Reading a nanobody interface on BTBD19

How do you grip a surface where acidic and basic side chains sit close together, with greasy patches nearby? Each charged group that a binder covers gives up water and needs a suitable partner in return. That is the problem here for a 122-residue nanobody against human BTB/POZ domain-containing protein 19 (BTBD19). All structures and binding outcomes below are computed predictions, not measurements.

Target sequence: MEPLGLVVHGKAEPFSAALRSLVNNPRYSDVCFVVGQERQEVFAHRCLLACRCNFFQRLLGTEPGPGVPSPVVLSTVPTEAFLAVLEFLYTNSVKLYRHSVLEVLTAAVEYGLEELRELCLQFVVKVLDVDLVCEALQVAVTFGLGQLQERCVAFIEAHSQEALRTRGFLELSAAALLPLLRSDKLCVDEAELVRAARSWARVGAAVLERPVAEVAAPVVKELRLALLAPAELSALEEQNRQEPLIPVEQIVEAWKCHALRRGDEARGAPCRRRRGTLPREHHRFLDLSFK

Starting binder: EVQLVESGGGLVQAGGSLRLFCAASGFTVSSNYMAWLRQAPGKRREWVALIYSGGSTDYADSVKDRFTISRDNAKNTVSLQMNSLKPEDTAIYFCAKRGYSYRYSYGTYDHWGQGTQVTVSS

The predicted pose of the binder on its target:
């Protein structure tokens, strides 16, 4: 008779529940984190963190220091996201929520937790909507998450007017906004897009304590001013006088496009209408030079 | 000046309902993410519900299907309808505005009301 060895398994849920009970539990804890801008204390267990995460292995070292340990400060992660990371490290599972998943994803990238990162990405795609998409795009650009970036851009192109009105749009970096403004598939009338860019720049100006024109400088050339009706371009000049957004030279080039109708070979991509937008009377003169 | 003023709290029996209101000034509710949070004695402040600038909503598991966050853009208010209340819902409820998080980090709540007490008797 050959000897029989059997791997047997206890029930997973009671095992996970026992480990989950140690999350943020001072009992048996040997490290304290001070987390987020609220500076909330979070208790943890070095062995679980270090064996599950190389970032924590290096951060905490192999041996506690002598005497009373100093708290470890993690100021850039929200407490809810940090607790989700701990739950994943302790139990190999975590419940994800739309309101916090981008913060958990950010932590997973920063802590080198590849599996949690992939699980967060799958969840983001599953719950992606108009209210989340711009924030997801920003995270994708910040961390070079190309597939998420492509999904977000495509979603925004399909829901352009709604997406541009969101809070998340106003919070985009210039690097995240540029792919949208360059897109011919962005289904937004150009006058509305100029207004959206001004709102975007105003939020950046307030947050960064910089002039609106300085915040807008990296992106304004992507605005296709020749597509504005003459009355809209005139209104833009008045607005630009009161609150500068766009260099005067760019406005002048738009007027030149209107004045140099058919036969002006210098009129290129900046005159091209965005897909799905309604043609205007003056667009026909701009478009004919490409026949 | 940004201000948030909660009202509508009180004492209610278990199974009852209550509606909280948050009057906002100094900013536009519909352009922001607005939330309700609560703090029970001896516990940390916990998130209850969120309404996004586009109008979609999220809820904590403990209140899902019982609570409804909504806003009135004309009155610049946010409300929380609380149904099927339980003694565990006893807490101070805070209305909060999410701060702008410019390109580097996602914001935390930067303005809070003073809170309104909700007490659910068994």
């Amino acid at each position: 008779m050959e000897p029989l060895g059997l791997v047997v398994h206890g029930k997973a849920e009671p095992f996970s529940a026992a480990l989950r009970s140690l999350v943020n539990n001072p009992r048996y804890s040997d490290v304290c984190f001070v987390v987020g801008q609220e500076r909330q204390e979070v208790f943890a267990h070095r062995c679980l963190l270090a064996c599950r995460c190389n970032f924590f292995q290096r951060l905490l070292g192999t041996e506690p220091g002598p005497g009373v340990p100093s708290p470890v400060v993690l100021s850039t992660v929200p407490t809810e996201a940090f607790l989700a990371v701990l739950e994943f490290l302790y139990t190999n599972s975590v419940k994800l929520y739309r309101h916090s998943v981008l913060e958990v994803l950010t932590a997973a990238v920063e802590y080198g937790l590849e599996e949690l990162r992939e699980l967060c990405l799958q969840f983001v795609v599953k719950v992606l909507d108009v209210d989340l998409v711009c924030e997801a795009l920003q995270v994708a650009v910040t961390f070079g998450l190309g597939q998420l970036q492509e999904r977000c851009v495509a979603f925004i192109e399909a829901h352009s007017q709604e997406a541009l009105r969101t809070r998340g749009f106003l919070e985009l970096s210039a690097a995240a906004l540029l792919p949208l403004l360059r897109s011919d598939k962005l289904c937004v009338d150009e006058a509305e897009l100029v207004r959206a860019a001004r709102s975007w720049a105003r939020v950046g100006a307030a947050v960064l304590e910089r002039p609106v024109a300085e915040v807008a400088a990296p992106v304004v050339k992507e605005l296709r001013l020749a597509l504005l009706a003459p009355a809209e371009l005139s209104a833009l000049e008045e607005q630009n006088r009161q609150e500068p957004l766009i260099p005067v030279e760019q406005i002048v080039e738009a007027w030149k496009c209107h004045a140099l109708r058919r036969g002006d070979e210098a009129r290129g991509a900046p005159c091209r209408r965005r897909r799905g937008t309604l043609p205007r009377e003056h667009h026909r003169f701009l478009d004919l030079s490409f026949k | 000046e940004v201000q948030l003023v909660e009202s509508g709290g009180g004492l209610v029996q278990a199974g009852g309902s209550l509606r909280l209101f948050c009057a906002a000034s100094g900013f536009t509710v519909s352009s922001n993410y607005m939330a309700w949070l609560r703090q029970a004695p001896g516990k940390r402040r916990e998130w209850v519900a969120l309404i996004y600038s586009g109008g979609s909503t999220d809820y904590a598991d403990s209140v899902k299907d019982r609570f409804t966050i909504s806003r009135d853009n004309a009155k610049n208010t946010v409300s929380l309808q609380m149904n099927s209340l339980k003694p565990e819902d006893t807490a101070i409820y805070f209305c909060a505005k999410r701060g702008y998080s410019y390109r580097y980090s996602y914001g935390t709540y930067d303005h809070w009301g003073q809170g309104t007490q909700v007490t659910v008797s068994s």

Numbering runs sequentially along each chain, without an antibody scheme. Every edit is to the binder, and the starting design is the first running best.

Binder L50, in CDR2, only grazes target H99. Does L50F bring about stronger predicted binding than that of the running best?

Result: No, predicted binding is about the same, and the edit is dropped. The phenylalanine rests against target H99, but that fuller contact seems insufficient alone.

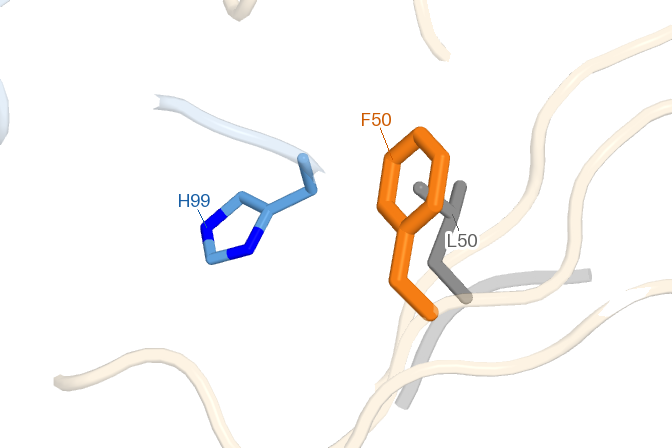
L50F beside target H99, with the old side chain gray, the new one orange and the target blue. Throughout, dashed lines are the polar contacts of just the one model drawn; the text goes by what most predictions agree on, which may be fewer bonds.

Binder S53, in CDR2, hydrogen-bonds to the backbone of target R167. Should the S53H candidate bind worse than the running best?

Result: Yes, it is predicted to bind worse, so serine stays. Histidine lies against target T166 and R167 but loses the hydrogen bond. A small hydroxyl probably reaches this backbone more easily than a ring can.

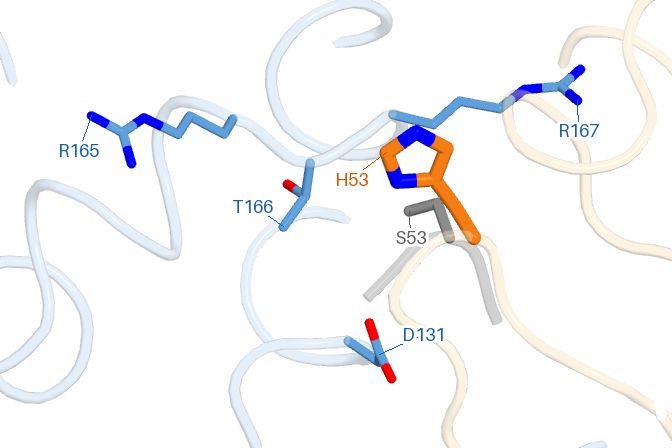
S53H with target D131, R165, T166 and R167.

Binder G107, in CDR3, has no lasting contact with the target. What does G107R do to binding?

Result: It enhances predicted binding and joins the running best. The arginine forms salt bridges with target E103 and E135 and hydrogen-bonds to the backbone of H99, while its own backbone bonds to E103. The likely benefit is a long, positive side chain pairing with two acids that glycine cannot reach.

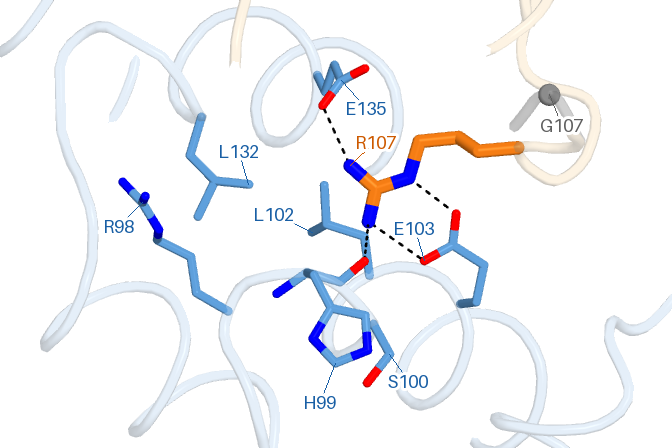
G107R among target residues including H99, L102, E103 and E135.

Binder Y33, in CDR1, lies against target E135 and R167 and bonds to the backbone of D131. In CDR2, binder Y52 rests on target R98 and D131, and binder S56 hydrogen-bonds to both. Is this binder improved by Y33Q+Y52H+S56D?

Result: It appears not; predicted binding is far worse, and the candidate is discarded. No reliable bound arrangement emerges. Losing two tyrosines may cost packing, and the aspartate may repel target D131, but these effects cannot be separated.

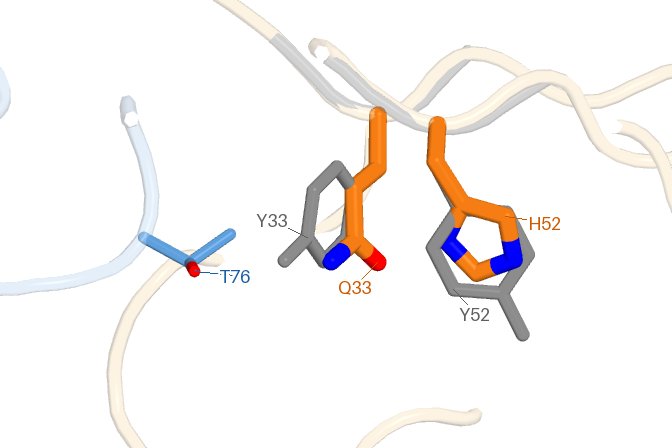
Y33Q and Y52H with target T76, the old binder overlaid on the new pose.

Binder S31, in CDR1, brushes target R167, while binder R103, in CDR3, skims target E171, S173 and L208. Would you expect S31D+R103P to loosen the binder's hold?

Result: No, the modelled hold is about the same, and neither edit is kept. The aspartate still only brushes target R167, and the proline settles against target Q138 and S173. Both old residues touch so lightly that there may be little to lose.

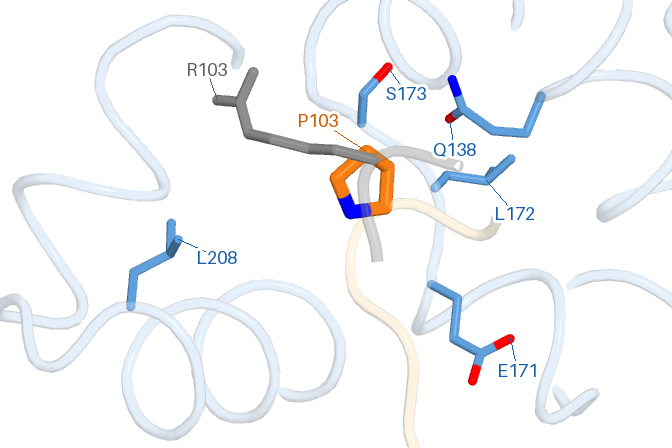
R103P with target Q138, E171, L172, S173 and L208.

Binder S31 grazes target R167. In CDR3, binder Y102 lies against target E171, G204, V207 and L208, while binder H111 has no regular partner. If you order S31D+Y102W+H111Y, should it bind better or worse than the running best?

Result: Neither; it is predicted to bind about as well, so the running best stands. Tryptophan extends to target W200 and V215, while the other two positions gain nothing. The wider greasy contact may be offset by losses elsewhere, including the salt bridge from binder R98 to target E135.

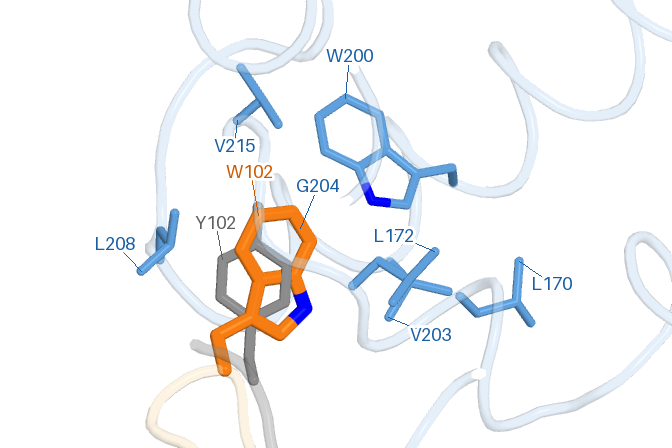
Y102W among target residues including W200, G204, L208 and V215.

Binder S31 still only skims target R167, whereas binder S101, in CDR3, hydrogen-bonds to target E171 through both side chain and backbone. Does S31Y+S101D bring about stronger binding?

Result: Yes, stronger binding is predicted, and both edits carry forward. The tyrosine hardly touches target R167, and the aspartate has no steady partner. Elsewhere, binder R44 and R107 gain contact with target L83 and L102 respectively, while several CDR3 contacts with target R167 disappear. The contacts do not clearly explain the gain, and neither edit can claim it alone.

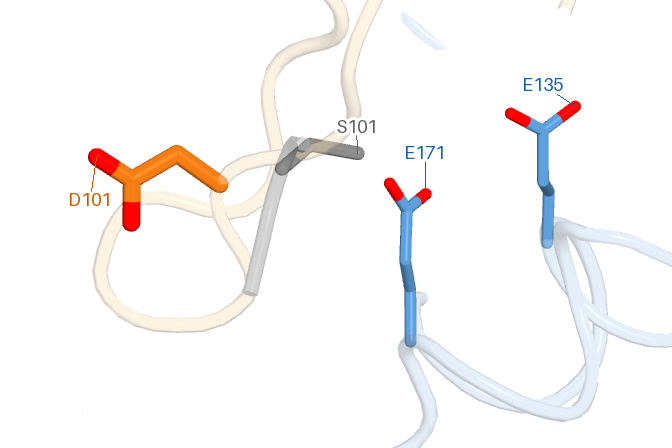
S101D with target E135 and E171.

Binder L50 brushes target H99, and binder Y102 now rests on target Q138 and S173. Should the L50F+Y102W candidate bind worse than the running best?

Result: No, it should bind about the same by prediction, and it is set aside. Phenylalanine again meets target H99, and tryptophan keeps the tyrosine's partners. Target Y97 gains contact with binder W47 but loses it with binder D61, suggesting an even trade.

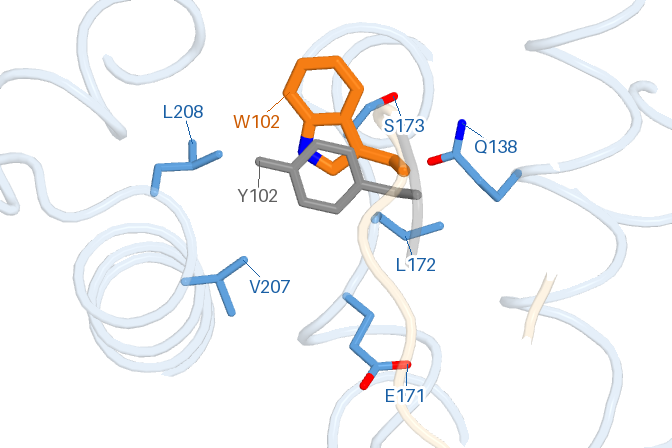
Y102W among target residues including Q138, E171, S173 and V207.

Binder D58, in CDR2, lies against target R98 and forms a salt bridge with it. What does D58Q do to binding?

Result: It severely impairs predicted binding, so aspartate stays. The binder can no longer be placed reliably on the target. Glutamine is polar but uncharged, so this lone edit suggests that the charge pair with target R98 is an anchor.

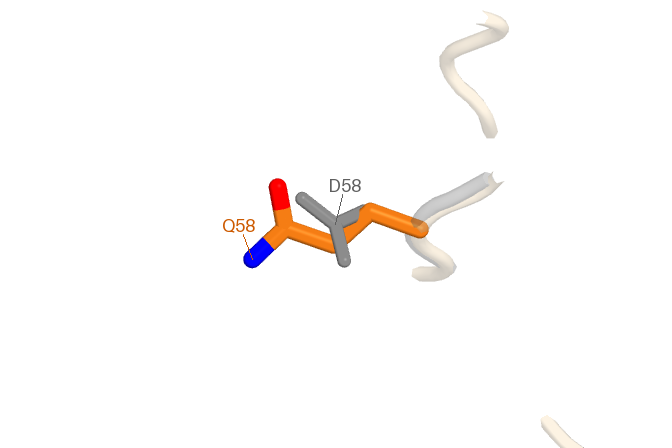
Close-up of D58Q, with the old binder overlaid on the new pose.

Binder Y31 grazes target R167, binder Y102 rests on target Q138 and S173, and binder T108, in CDR3, just reaches target Q37. Is the binder improved by Y31D+Y102W+T108V?

Result: It appears not; computed binding hardly changes, and the edits are dropped. Tryptophan lies against target E171, G204, V207 and L208, the aspartate remains peripheral, and valine makes no lasting contact. The loop seems to swap partners without net benefit.

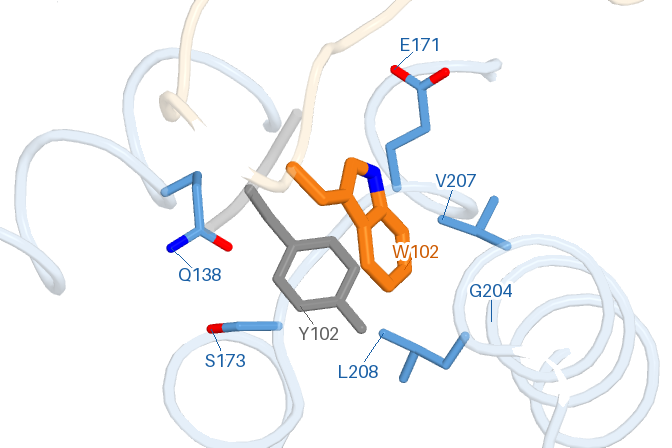
Y102W with target Q138, E171, S173, G204, V207 and L208.

Binder A60, in the framework, has no steady target partner, while binder Y102 sits on target Q138 and S173. Would you expect A60V+Y102W to loosen the hold?

Result: No, the predicted hold is essentially unchanged, as is the running best. Valine just reaches target Y97, and tryptophan meets target E171 and V207. Across these combinations, a larger ring at binder position 102 shows no evident advantage.

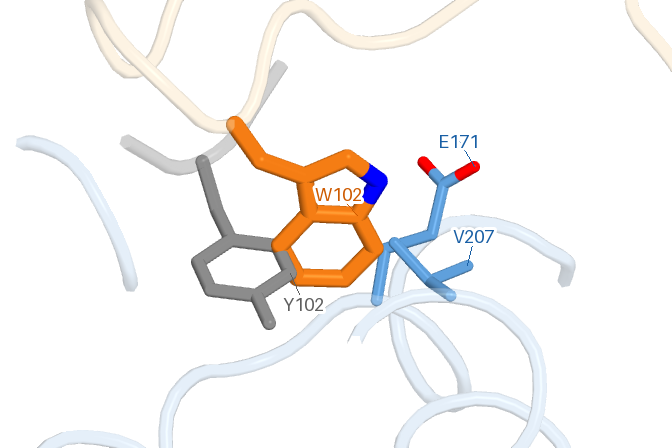
Y102W with target E171 and V207, the old binder overlaid on the new pose.

Binder Y31 and L50 lightly touch target R167 and H99 respectively, and binder A60 lacks a regular contact. Should Y31D+L50F+A60V bind better or worse than the running best?

Result: Better; predicted binding improves, and all three edits are kept. Phenylalanine presses on target H99, valine brushes target Y97, and aspartate grazes target R167. Binder W47 and Y52 also gain packing against target Y97 and H99 respectively. A snugger fit around these two rings may explain the gain. Each edit has appeared in a candidate that made no headway, so the credit goes to the combination.

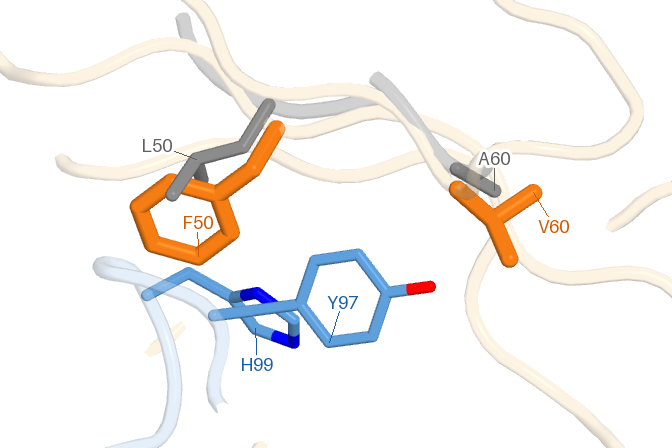
L50F and A60V with target Y97 and H99.

Binder S56 hydrogen-bonds to target R98 and D131. In CDR3, binder T108 now rests on target Q37, and binder Y109 skims target H99. Does S56D+T108Q+Y109S bring about stronger binding?

Result: No, predicted binding weakens greatly, leaving no trustworthy pose, and the candidate is rejected. Both candidates carrying S56D fare very poorly, which fits repulsion from target D131, although neither tests that edit alone.

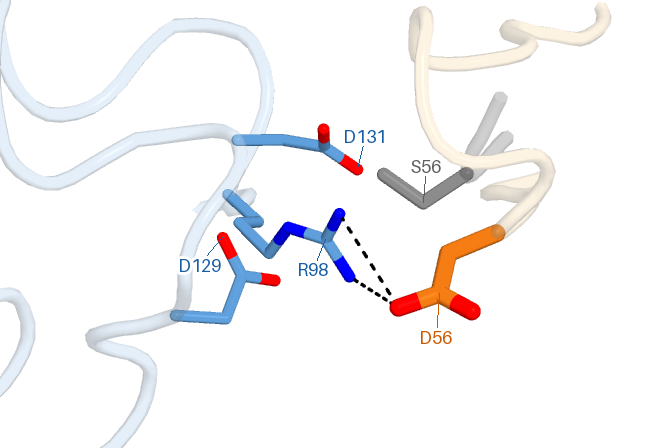
S56D with target R98, D129 and D131.

In CDR3, binder Y100 lies against target Q138 and E171, and binder Y102 against target Q138, L172, S173 and L208. Should Y100H+Y102L bind worse than the running best?

Result: Yes, modelled binding is worse, so both tyrosines stay. Both new side chains touch target E171, V203 and V207, and histidine hydrogen-bonds to target R167. Binder S53 and D58, however, lose hydrogen bonds to the target backbone. The smaller residues may reseat the loop at a cost to CDR2.

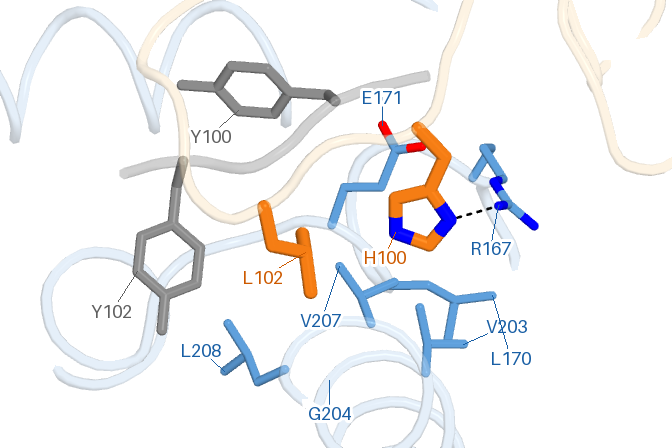
Y100H and Y102L among target residues including R167, E171, V203 and V207.

The overall best is the candidate made by Y31D+L50F+A60V. It differs from the start by S31D+L50F+A60V+S101D+G107R and is predicted to bind far better, with a confidently modelled interface.

Final binder: EVQLVESGGGLVQAGGSLRLFCAASGFTVSDNYMAWLRQAPGKRREWVAFIYSGGSTDYVDSVKDRFTISRDNAKNTVSLQMNSLKPEDTAIYFCAKRGYDYRYSYRTYDHWGQGTQVTVSS

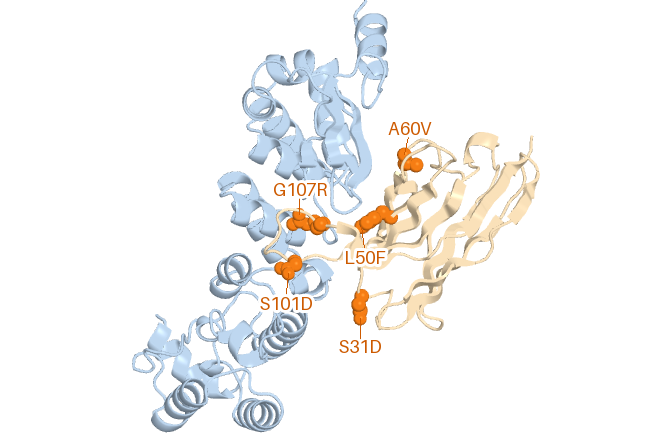
The final complex, with the target pale blue, the binder pale orange and side chains that differ from the start as orange spheres.

What, then, does this target want? The predictions favor precisely placed charges: an acid at binder position 58 for target R98, and an arginine at binder position 107 for target E103 and E135. They favor small hydrogen-bonding serines at binder positions 53 and 56, facing the backbone of target R167 and the target R98 and D131 pair respectively.

Around these polar anchors, they favor aromatic packing. Binder W47, F50 and Y52, with V60 alongside, cover target Y97 and H99. Binder Y33 lies on target E135 and R167, and binder Y100 and Y102 cover the surface around target Q138 and E171.

The predictions argue against neutralizing binder D58 or putting a ring at position 53. Less certainly, because the edits come in groups, they argue against an acid at binder position 56 and against shrinking the interface tyrosines. Tryptophan at binder position 102 brings no predicted reward, a reminder that a larger side chain need not make a better design.